The surface covered by the binder in this study, on an N-acetyltransferase from a Flavobacteriales bacterium, was made up of several strands, the neighbouring loops and the edge of a helix. The binder was a nanobody of 115 residues, whose three variable loops are called CDR1, CDR2 and CDR3. Residues are numbered sequentially along each chain, without an antibody numbering scheme. All structures and binding effects were computed, and none was measured.

Target sequence: MSDLSRIPMVNDTSSRQFEMEVDGRMAKVEYELNGTKMFLTHAKVPKSLAGKGVGAEIVERVFTFIEENNLKLVPMCSFVTAHLRKHPEWKRIVEKGVEV

Starting nanobody: EVQLVESGGGLVQTGDSLRLSCAASGSTSSIYISAWFRQAPGKQRELVARVDRNGDTYYADFAKVRFTISRDTAKQTVYLQMSSLRPEDTAVYYCAVDSLDDFYWGQGTQVTVSS

In silico complex, binder last:
């Protein structure tokens, strides 16, 4: 298992996406930010990285970023929604009134 | 492989109502969330409303009272009913959907509200 904990995540604000480069391939989570609300629109993990936990890792890091920056999560992506359902403790960062 | 076609935008007066439509085609059975965003000149794109497969809705604060999102699953169309329009609602309105394979944006439809 690759040690994903040592791979940095970059927030590319000009492209509005979080990025992790793993084995020369880019995993990303796209977003729109408005005020304190971060709308996660798409999570993309290259097929060559499937089964390595990269999707869960980048989502966990994005959730940590949201919490540490006093933002609220609005999930607009089924991958993110699935992760919230598996890890319901993260619902604490979800915007009030948003069903998961 | 979802295509989105928006319609219903235009020039209206303050206080008017307008209904935007977004027809989806392609792999529409893969759509889980449908939404409307808007972007006014010089501003960031912002969510107006979203609806998921269960019919659960979420609205931005500015939209909660005046706007209604709805779906017609038979037509694969999502609507945004806008009422009591104000000049600050002037923006390009984008339909957007979350599908299993990607997040898709429409090309946008202009809504202009004159005083």
């Amino acid at each position: 298992m690759s040690d994903l904990s040592r791979i940095p995540m970059v927030n590319d604000t000009s492209s509005r996406q979080f990025e992790m480069e793993v084995d020369g391939r880019m995993a990303k989570v796209e977003y729109e930010l408005n005020g304190t609300k971060m709308f996660l629109t798409h999570a993309k993990v290259p097929k060559s990285l499937a089964g390595k936990g990269v999707g869960a890792e980048i989502v966990e890091r994005v959730f940590t970023f949201i919490e540490e920056n006093n933002l609220k999560l609005v999930p607009m992506c089924s991958f993110v929604t699935a992760h919230l359902r598996k890890h319901p403790e993260w619902k604490r960062i979800v915007e009030k009134g948003v069903e998961v | 492989e979802v295509q989105l076609v928006e319609s219903g935008g235009g020039l209206v007066q303050t206080g008017d109502s307008l209904r935007l439509s977004c027809a989806a085609s392609g792999s529409t059975s893969s759509i889980y969330i449908s939404a409307w965003f808007r972007q006014a000149p010089g501003k960031q794109r912002e969510l107006v409303a979203r609806v998921d497969r269960n019919g659960d809705t979420y609205y931005a604060d500015f939209a909660k009272v005046r706007f209604t999102i709805s779906r017609d699953t038979a037509k694969q169309t999502v609507y945004l009913q806008m009422s009591s329009l104000r000049p600050e609602d002037t923006a390009v309105y984008y339909c957007a959907v979350d599908s299993l394979d990607d997040f898709y944006w429409g090309q946008g439809t202009q809504v202009t509200v004159s005083s």

## Mutant 1: Phe103 to Ala

Changing Phe103 to Ala in the binder's CDR3 produced about the same predicted binding as the starting design. The phenyl ring had rested against Thr41 and His42 on a target strand, which alanine hardly reached. The ring's contacts were apparently dispensable here, and the starting design was kept.

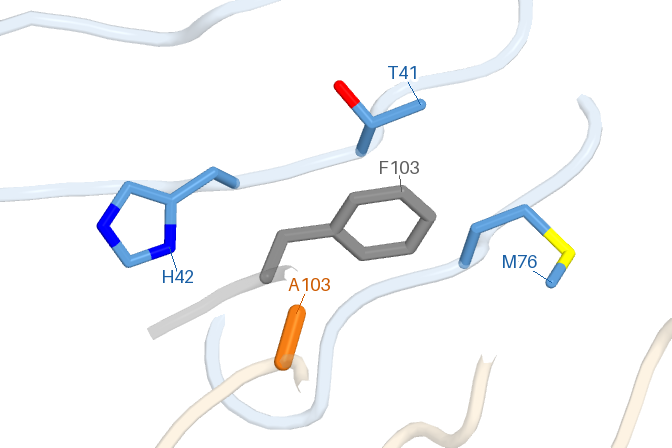
Phe103 to Ala beside target Thr41, His42 and Met76, with the old side chain gray, the new one orange and target residues blue. Dashes in these pictures mark polar contacts in a single prediction; the text counts only contacts that most of the models share.

## Mutant 2: Asp98 to Gln

With Asp98 changed to Gln in CDR3, the starting design remained by far the better predicted binder. Aspartate had lain against target Met76, Cys77 and Ser78 and hydrogen-bonded to the Ser78 backbone. The mutant could not be docked with confidence. A short carboxylate often suits backbone groups near the start of a helix, and the longer, neutral glutamine may have fitted poorly.

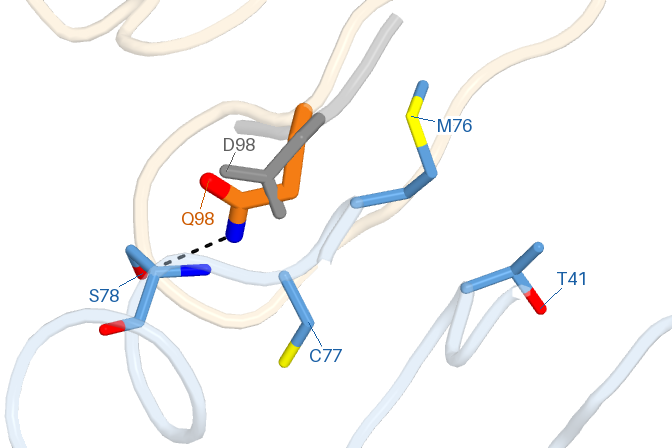
Asp98 to Gln near target Met76, Cys77 and Ser78.

## Mutant 3: Asp56 to Tyr

The predicted effect of Asp56 to Tyr, in CDR2, was roughly neutral. Both side chains lay against target Glu99. Replacing one of two neighbouring negative charges with an aromatic ring brought no clear benefit, so the change was not retained.

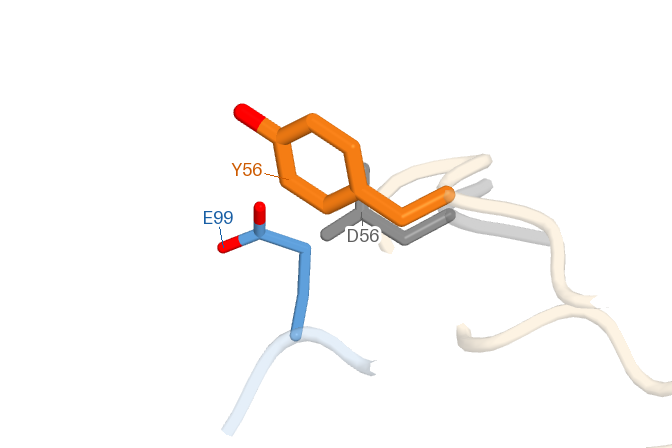
Asp56 to Tyr beside target Glu99.

## Mutant 4: Asp102 to Thr

Asp102 to Thr, in CDR3, gave looser predicted binding than the starting design. Aspartate had touched target His42 and formed a hydrogen bond with it, whereas the mutant had no reliable binding position. Threonine is uncharged and branches close to the backbone, so it may have altered either this contact or the shape of the loop.

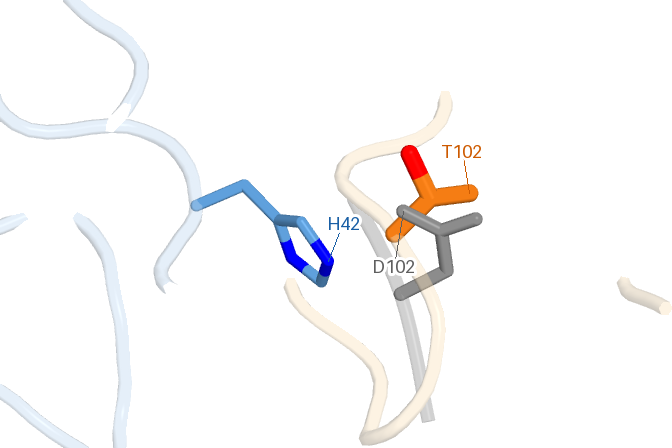
Asp102 to Thr beside target His42.

## Mutant 5: Asp98 to Gly

Once Asp98 was changed to Gly, the mutant fell far behind the starting design in predicted binding, and its placement became uncertain. Glycine has no side chain to lie along target Met76 and Cys77 or to bond to Ser78. Excess length therefore seemed unlikely to be the whole problem with glutamine, and the carboxylate itself probably mattered.

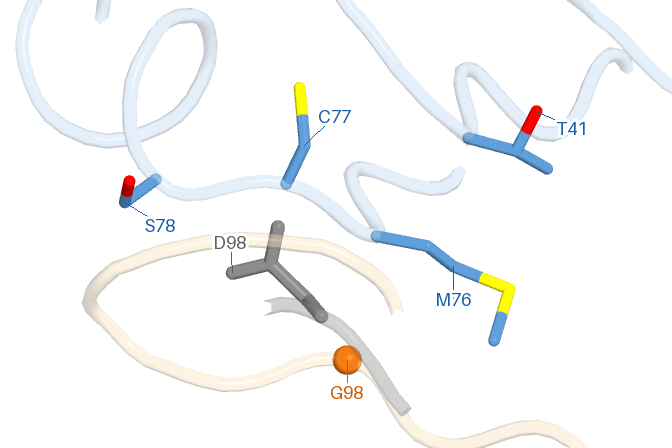
Asp98 to Gly near target Met76, Cys77 and Ser78.

## Mutant 6: Tyr58 to Leu

The effect of Tyr58 to Leu, in CDR2, was a large reduction in predicted binding. Tyrosine had hydrogen-bonded to target Lys37 while resting against Glu95 and Val98. No dependable complex emerged with leucine, which is hydrophobic but lacks both the flat ring and the hydroxyl. This mixed polar and nonpolar patch may have needed both.

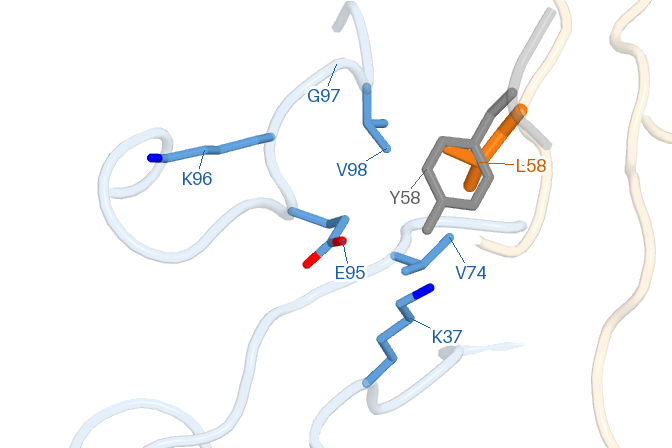
Tyr58 to Leu near target Lys37, Glu95 and Val98.

## Mutant 7: Ile33 to Asp

Ile33 to Asp, in CDR1, produced much looser predicted binding than the starting design. Isoleucine had packed against Met76 in a target loop, a natural pairing of hydrophobic side chains. The mutant found no convincing position, plausibly because a carboxylate is costly to strip of water and bury against methionine.

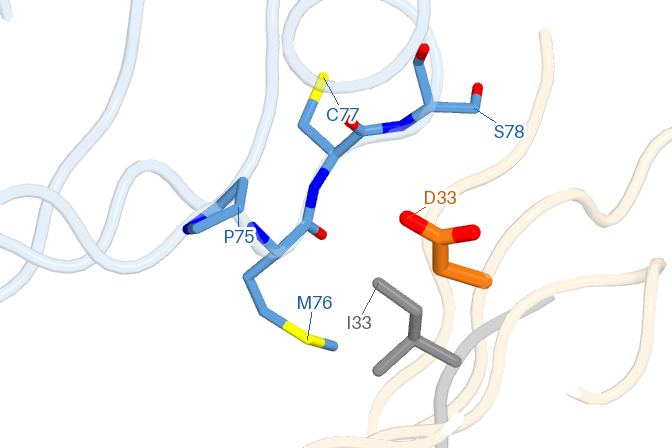
Ile33 to Asp near target Pro75, Met76 and Cys77.

## Mutant 8: Asp56 to Asn

With Asp56 changed to Asn, the mutant outperformed the starting design in predicted binding and became the best design so far. Asparagine kept the contact with target Glu99. Elsewhere, binder framework residues Arg45 and Leu47 gained backbone hydrogen bonds to target Asn34, and binder Tyr58 gained a hydrogen bond to target Glu95.

Relief of charge repulsion may have helped, but tyrosine had also removed the charge without benefit. The advantage may have come from doing so while preserving aspartate's compact, polar shape.

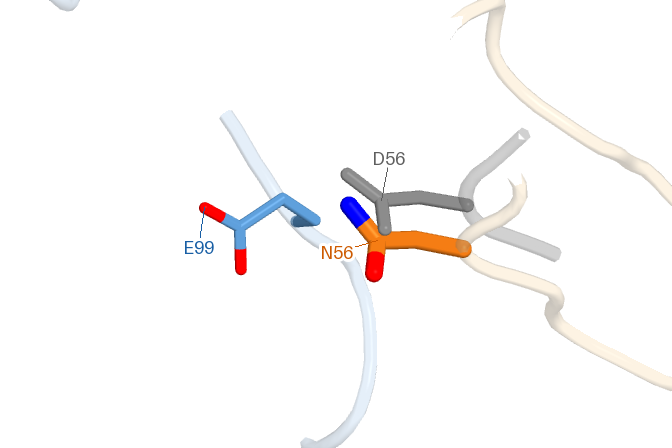
Asp56 to Asn beside target Glu99.

## Mutant 9: Phe103 to Val

The predicted effect of Phe103 to Val, judged against the Asn56 design, was a large loss of binding. In that design the ring reached target Met76 as well as Thr41 and His42, while the valine mutant could not be placed reliably. Lost contacts alone did not explain this, since the smaller alanine had been tolerated in the starting design. Valine's branching may have disturbed CDR3.

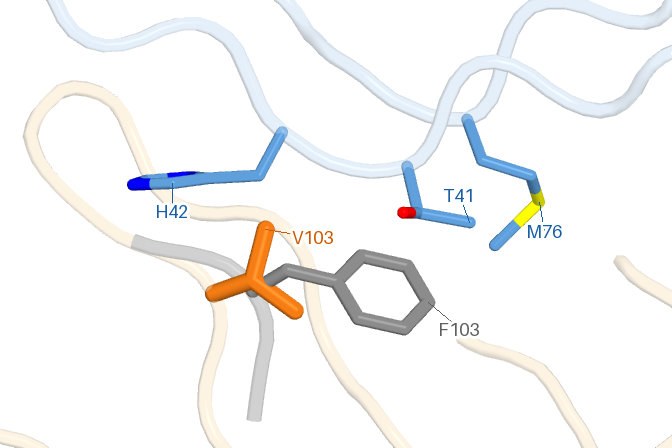
Phe103 to Val near target Thr41, His42 and Met76.

## Mutant 10: Asp98 to Leu

Asp98 to Leu gave much looser predicted binding than the best design so far, with no trustworthy docking position. Aspartate had by now added a hydrogen bond to target Ser78 alongside its bond to that residue's backbone. Leucine has a similar outline but can make neither, which again pointed to a need for the short carboxylate.

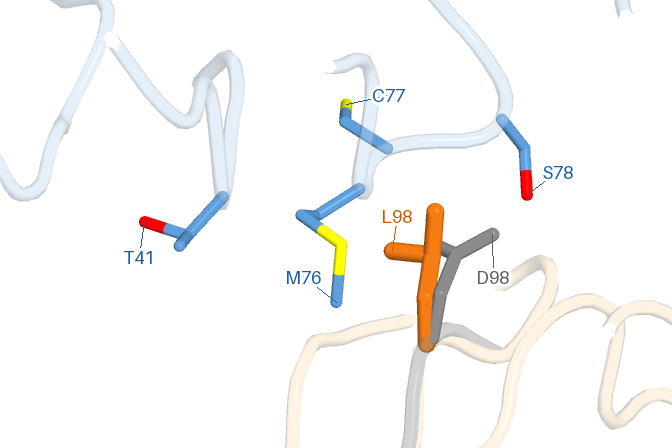
Asp98 to Leu, laid onto the earlier design's pose, near target Met76, Cys77 and Ser78.

## Mutant 11: Ala35 to Leu

When Ala35 was changed to Leu in CDR1, the Asn56 design remained much the better predicted binder. Alanine had only grazed target Met76. A larger hydrophobic group might have extended that contact, but the modelled complex became uncertain, suggesting too little room between the methionine and the surrounding binder residues.

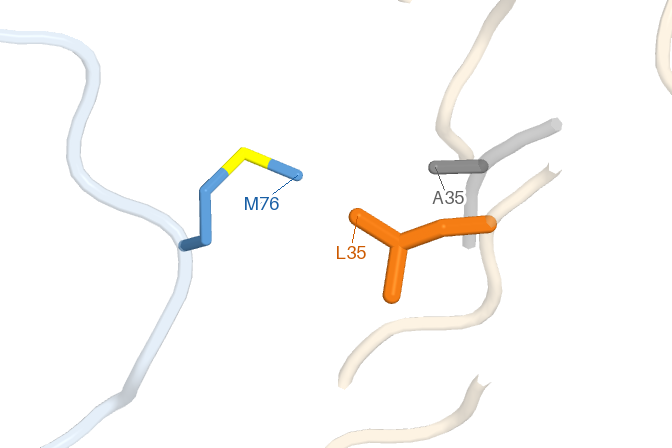
Ala35 to Leu beside target Met76.

## Mutant 12: Ile33 to Pro

The effect of Ile33 to Pro was a steep fall in predicted binding, and no clear arrangement of the two proteins emerged. Proline is nonpolar, but it restricts the backbone and reaches less far than isoleucine. Like aspartate, it probably could not reproduce the packing against target Met76.

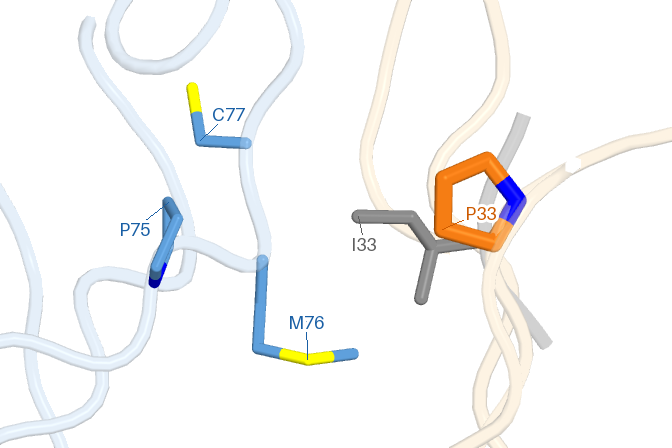
Ile33 to Pro near target Pro75, Met76 and Cys77.

## Mutant 13: Leu100 to Gly

Leu100 to Gly, in CDR3, produced tighter predicted binding than the Asn56 design and was carried forward with Asn56. Both leucine and glycine made only marginal contact with target Ser78, so direct contacts did not account for the gain. Binder Tyr32, however, now lay against Ser78. Removing a bulky hydrophobic side chain may have let the binder's loops settle more closely.

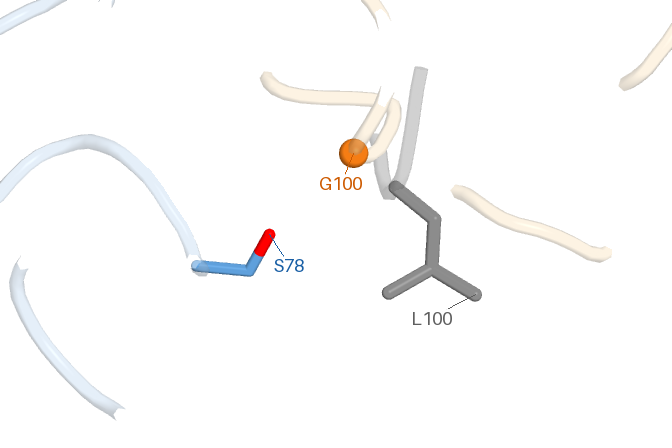
Leu100 to Gly beside target Ser78.

## Mutant 14: Tyr58 to Val

With Tyr58 changed to Val, the best design so far stayed well ahead, the mutant showing far weaker predicted binding and no dependable position. Tyrosine had hydrogen-bonded to target Lys37 and Glu95 and packed against Phe39, Glu95 and Val98. Valine is too short to span this patch and, like leucine, lacks a polar tip.

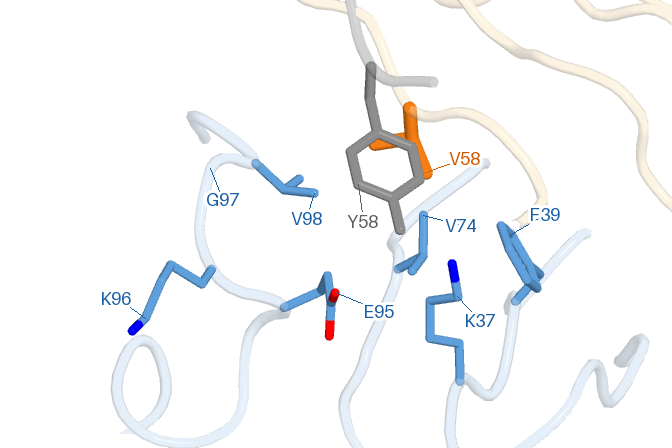
Tyr58 to Val near target Lys37, Phe39, Glu95 and Val98.

## Mutant 15: Phe103 to Tyr

The predicted effect of Phe103 to Tyr was an improvement, and the change joined Asn56 and Gly100 in the best design so far. In the preceding design, phenylalanine had touched target Thr41 and His42, and tyrosine reached Met76 as well. Meanwhile, binder Tyr32 lost its packing against target Ser78, and binder Asp102 lost its hydrogen bond to target His42.

The extended ring may have suited this partly polar patch. Size alone could not explain the series, however, because alanine had fared better than valine.

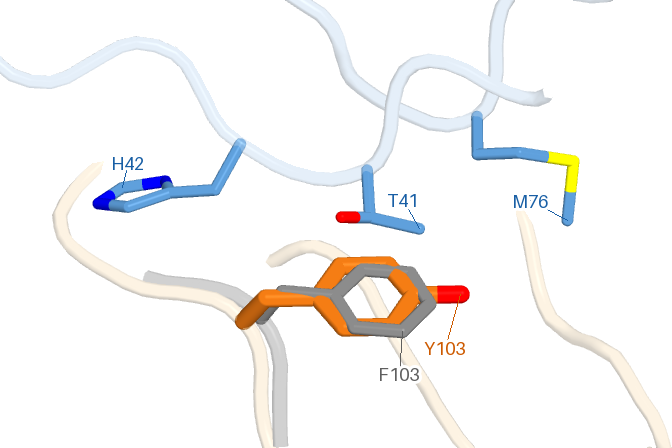
Phe103 to Tyr near target Thr41, His42 and Met76.

## Mutant 16: Asp102 to Tyr

Asp102 to Tyr gave looser predicted binding than the best design so far. Aspartate now only brushed target His42, as did tyrosine, so the contacts offered no explanation. Since threonine had also been unfavourable, aspartate may have contributed through its charge or by shaping CDR3.

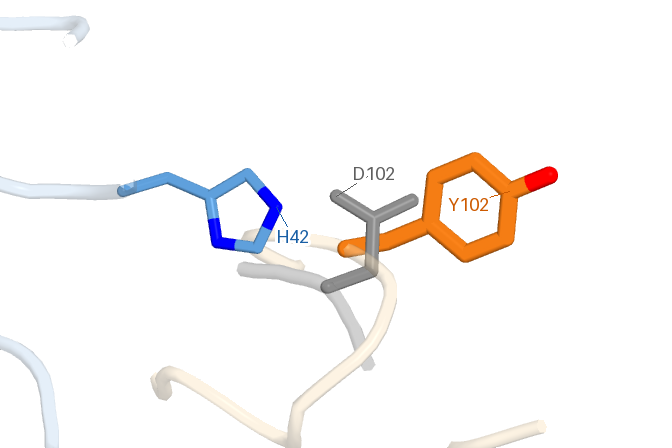
Asp102 to Tyr beside target His42.

## Mutant 17: Asp52 to Arg

Once Asp52 was changed to Arg in CDR2, the best design so far was much the stronger predicted binder. Aspartate had scarcely contacted target Glu99. Although arginine offered a complementary charge, the mutant could not be positioned with confidence. Its bulk, or its proximity to binder Arg50, may have unsettled the loop.

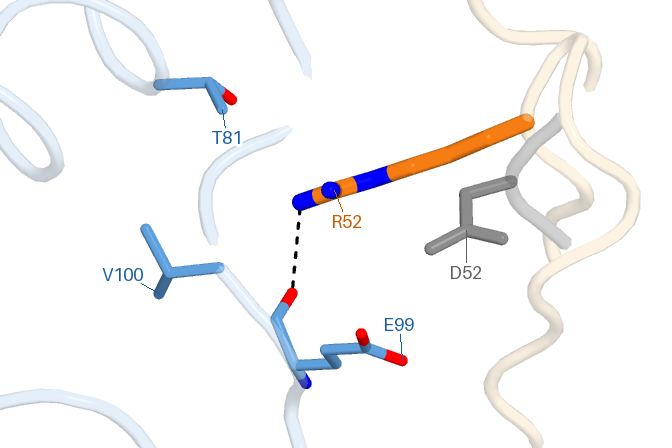
Asp52 to Arg near target Thr81, Glu99 and Val100.

## Mutant 18: Gly100 to Asn

The effect of Gly100 to Asn on predicted binding was roughly neutral, and glycine was kept. Glycine's faint contact with target Ser78 gave way to no consistent contact, while binder Asp101 gained a backbone hydrogen bond to target His42. The earlier gain at this position thus probably owed more to removing leucine than to glycine's flexibility.

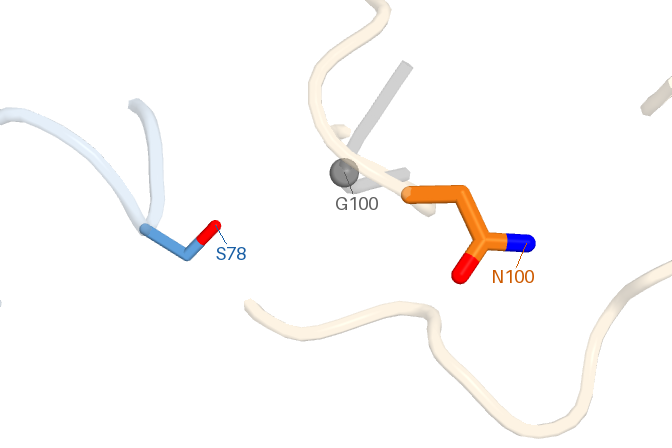
Gly100 to Asn near target Ser78.

## The resulting design

The best design overall combined Asp56 to Asn, Leu100 to Gly and Phe103 to Tyr. It was predicted to bind far better than the starting nanobody, and its interface was modelled with confidence.

Final sequence: EVQLVESGGGLVQTGDSLRLSCAASGSTSSIYISAWFRQAPGKQRELVARVDRNGNTYYADFAKVRFTISRDTAKQTVYLQMSSLRPEDTAVYYCAVDSGDDYYWGQGTQVTVSS

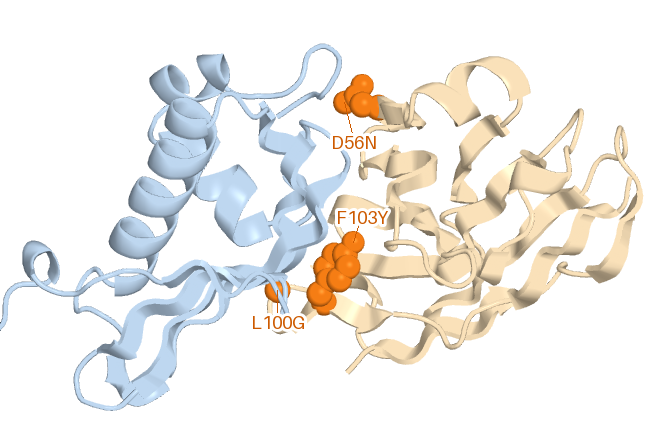
The final complex, with the target pale blue, the binder pale orange and the side chains that differ from the start as orange spheres.

## What the target wanted from a binder

The predictions favoured a largely hydrophobic collar around target Met76, formed by binder Ile33, Phe37, Leu47, Arg50 and Tyr103, with a small alanine at position 35. They also favoured two polar anchors: the short carboxylate of binder Asp98 at target Ser78, and the ring and hydroxyl of binder Tyr58 across target Lys37, Phe39, Glu95 and Val98. Binder Arg45 and Asp61 formed salt bridges with target Glu32 and Lys37 respectively, and binder Tyr32 hydrogen-bonded to target Arg85, although these positions were never varied.

Around this core, the preferred binder residues were a compact, neutral amide at 56, glycine or asparagine at 100, aspartate at 52 and 102, and tyrosine at 103. The predictions argued against replacing either anchor, putting aspartate or proline at 33, adding bulk at 35, or using arginine at 52 or valine at 103. They favoured preserving the core and making modest adjustments at its edge.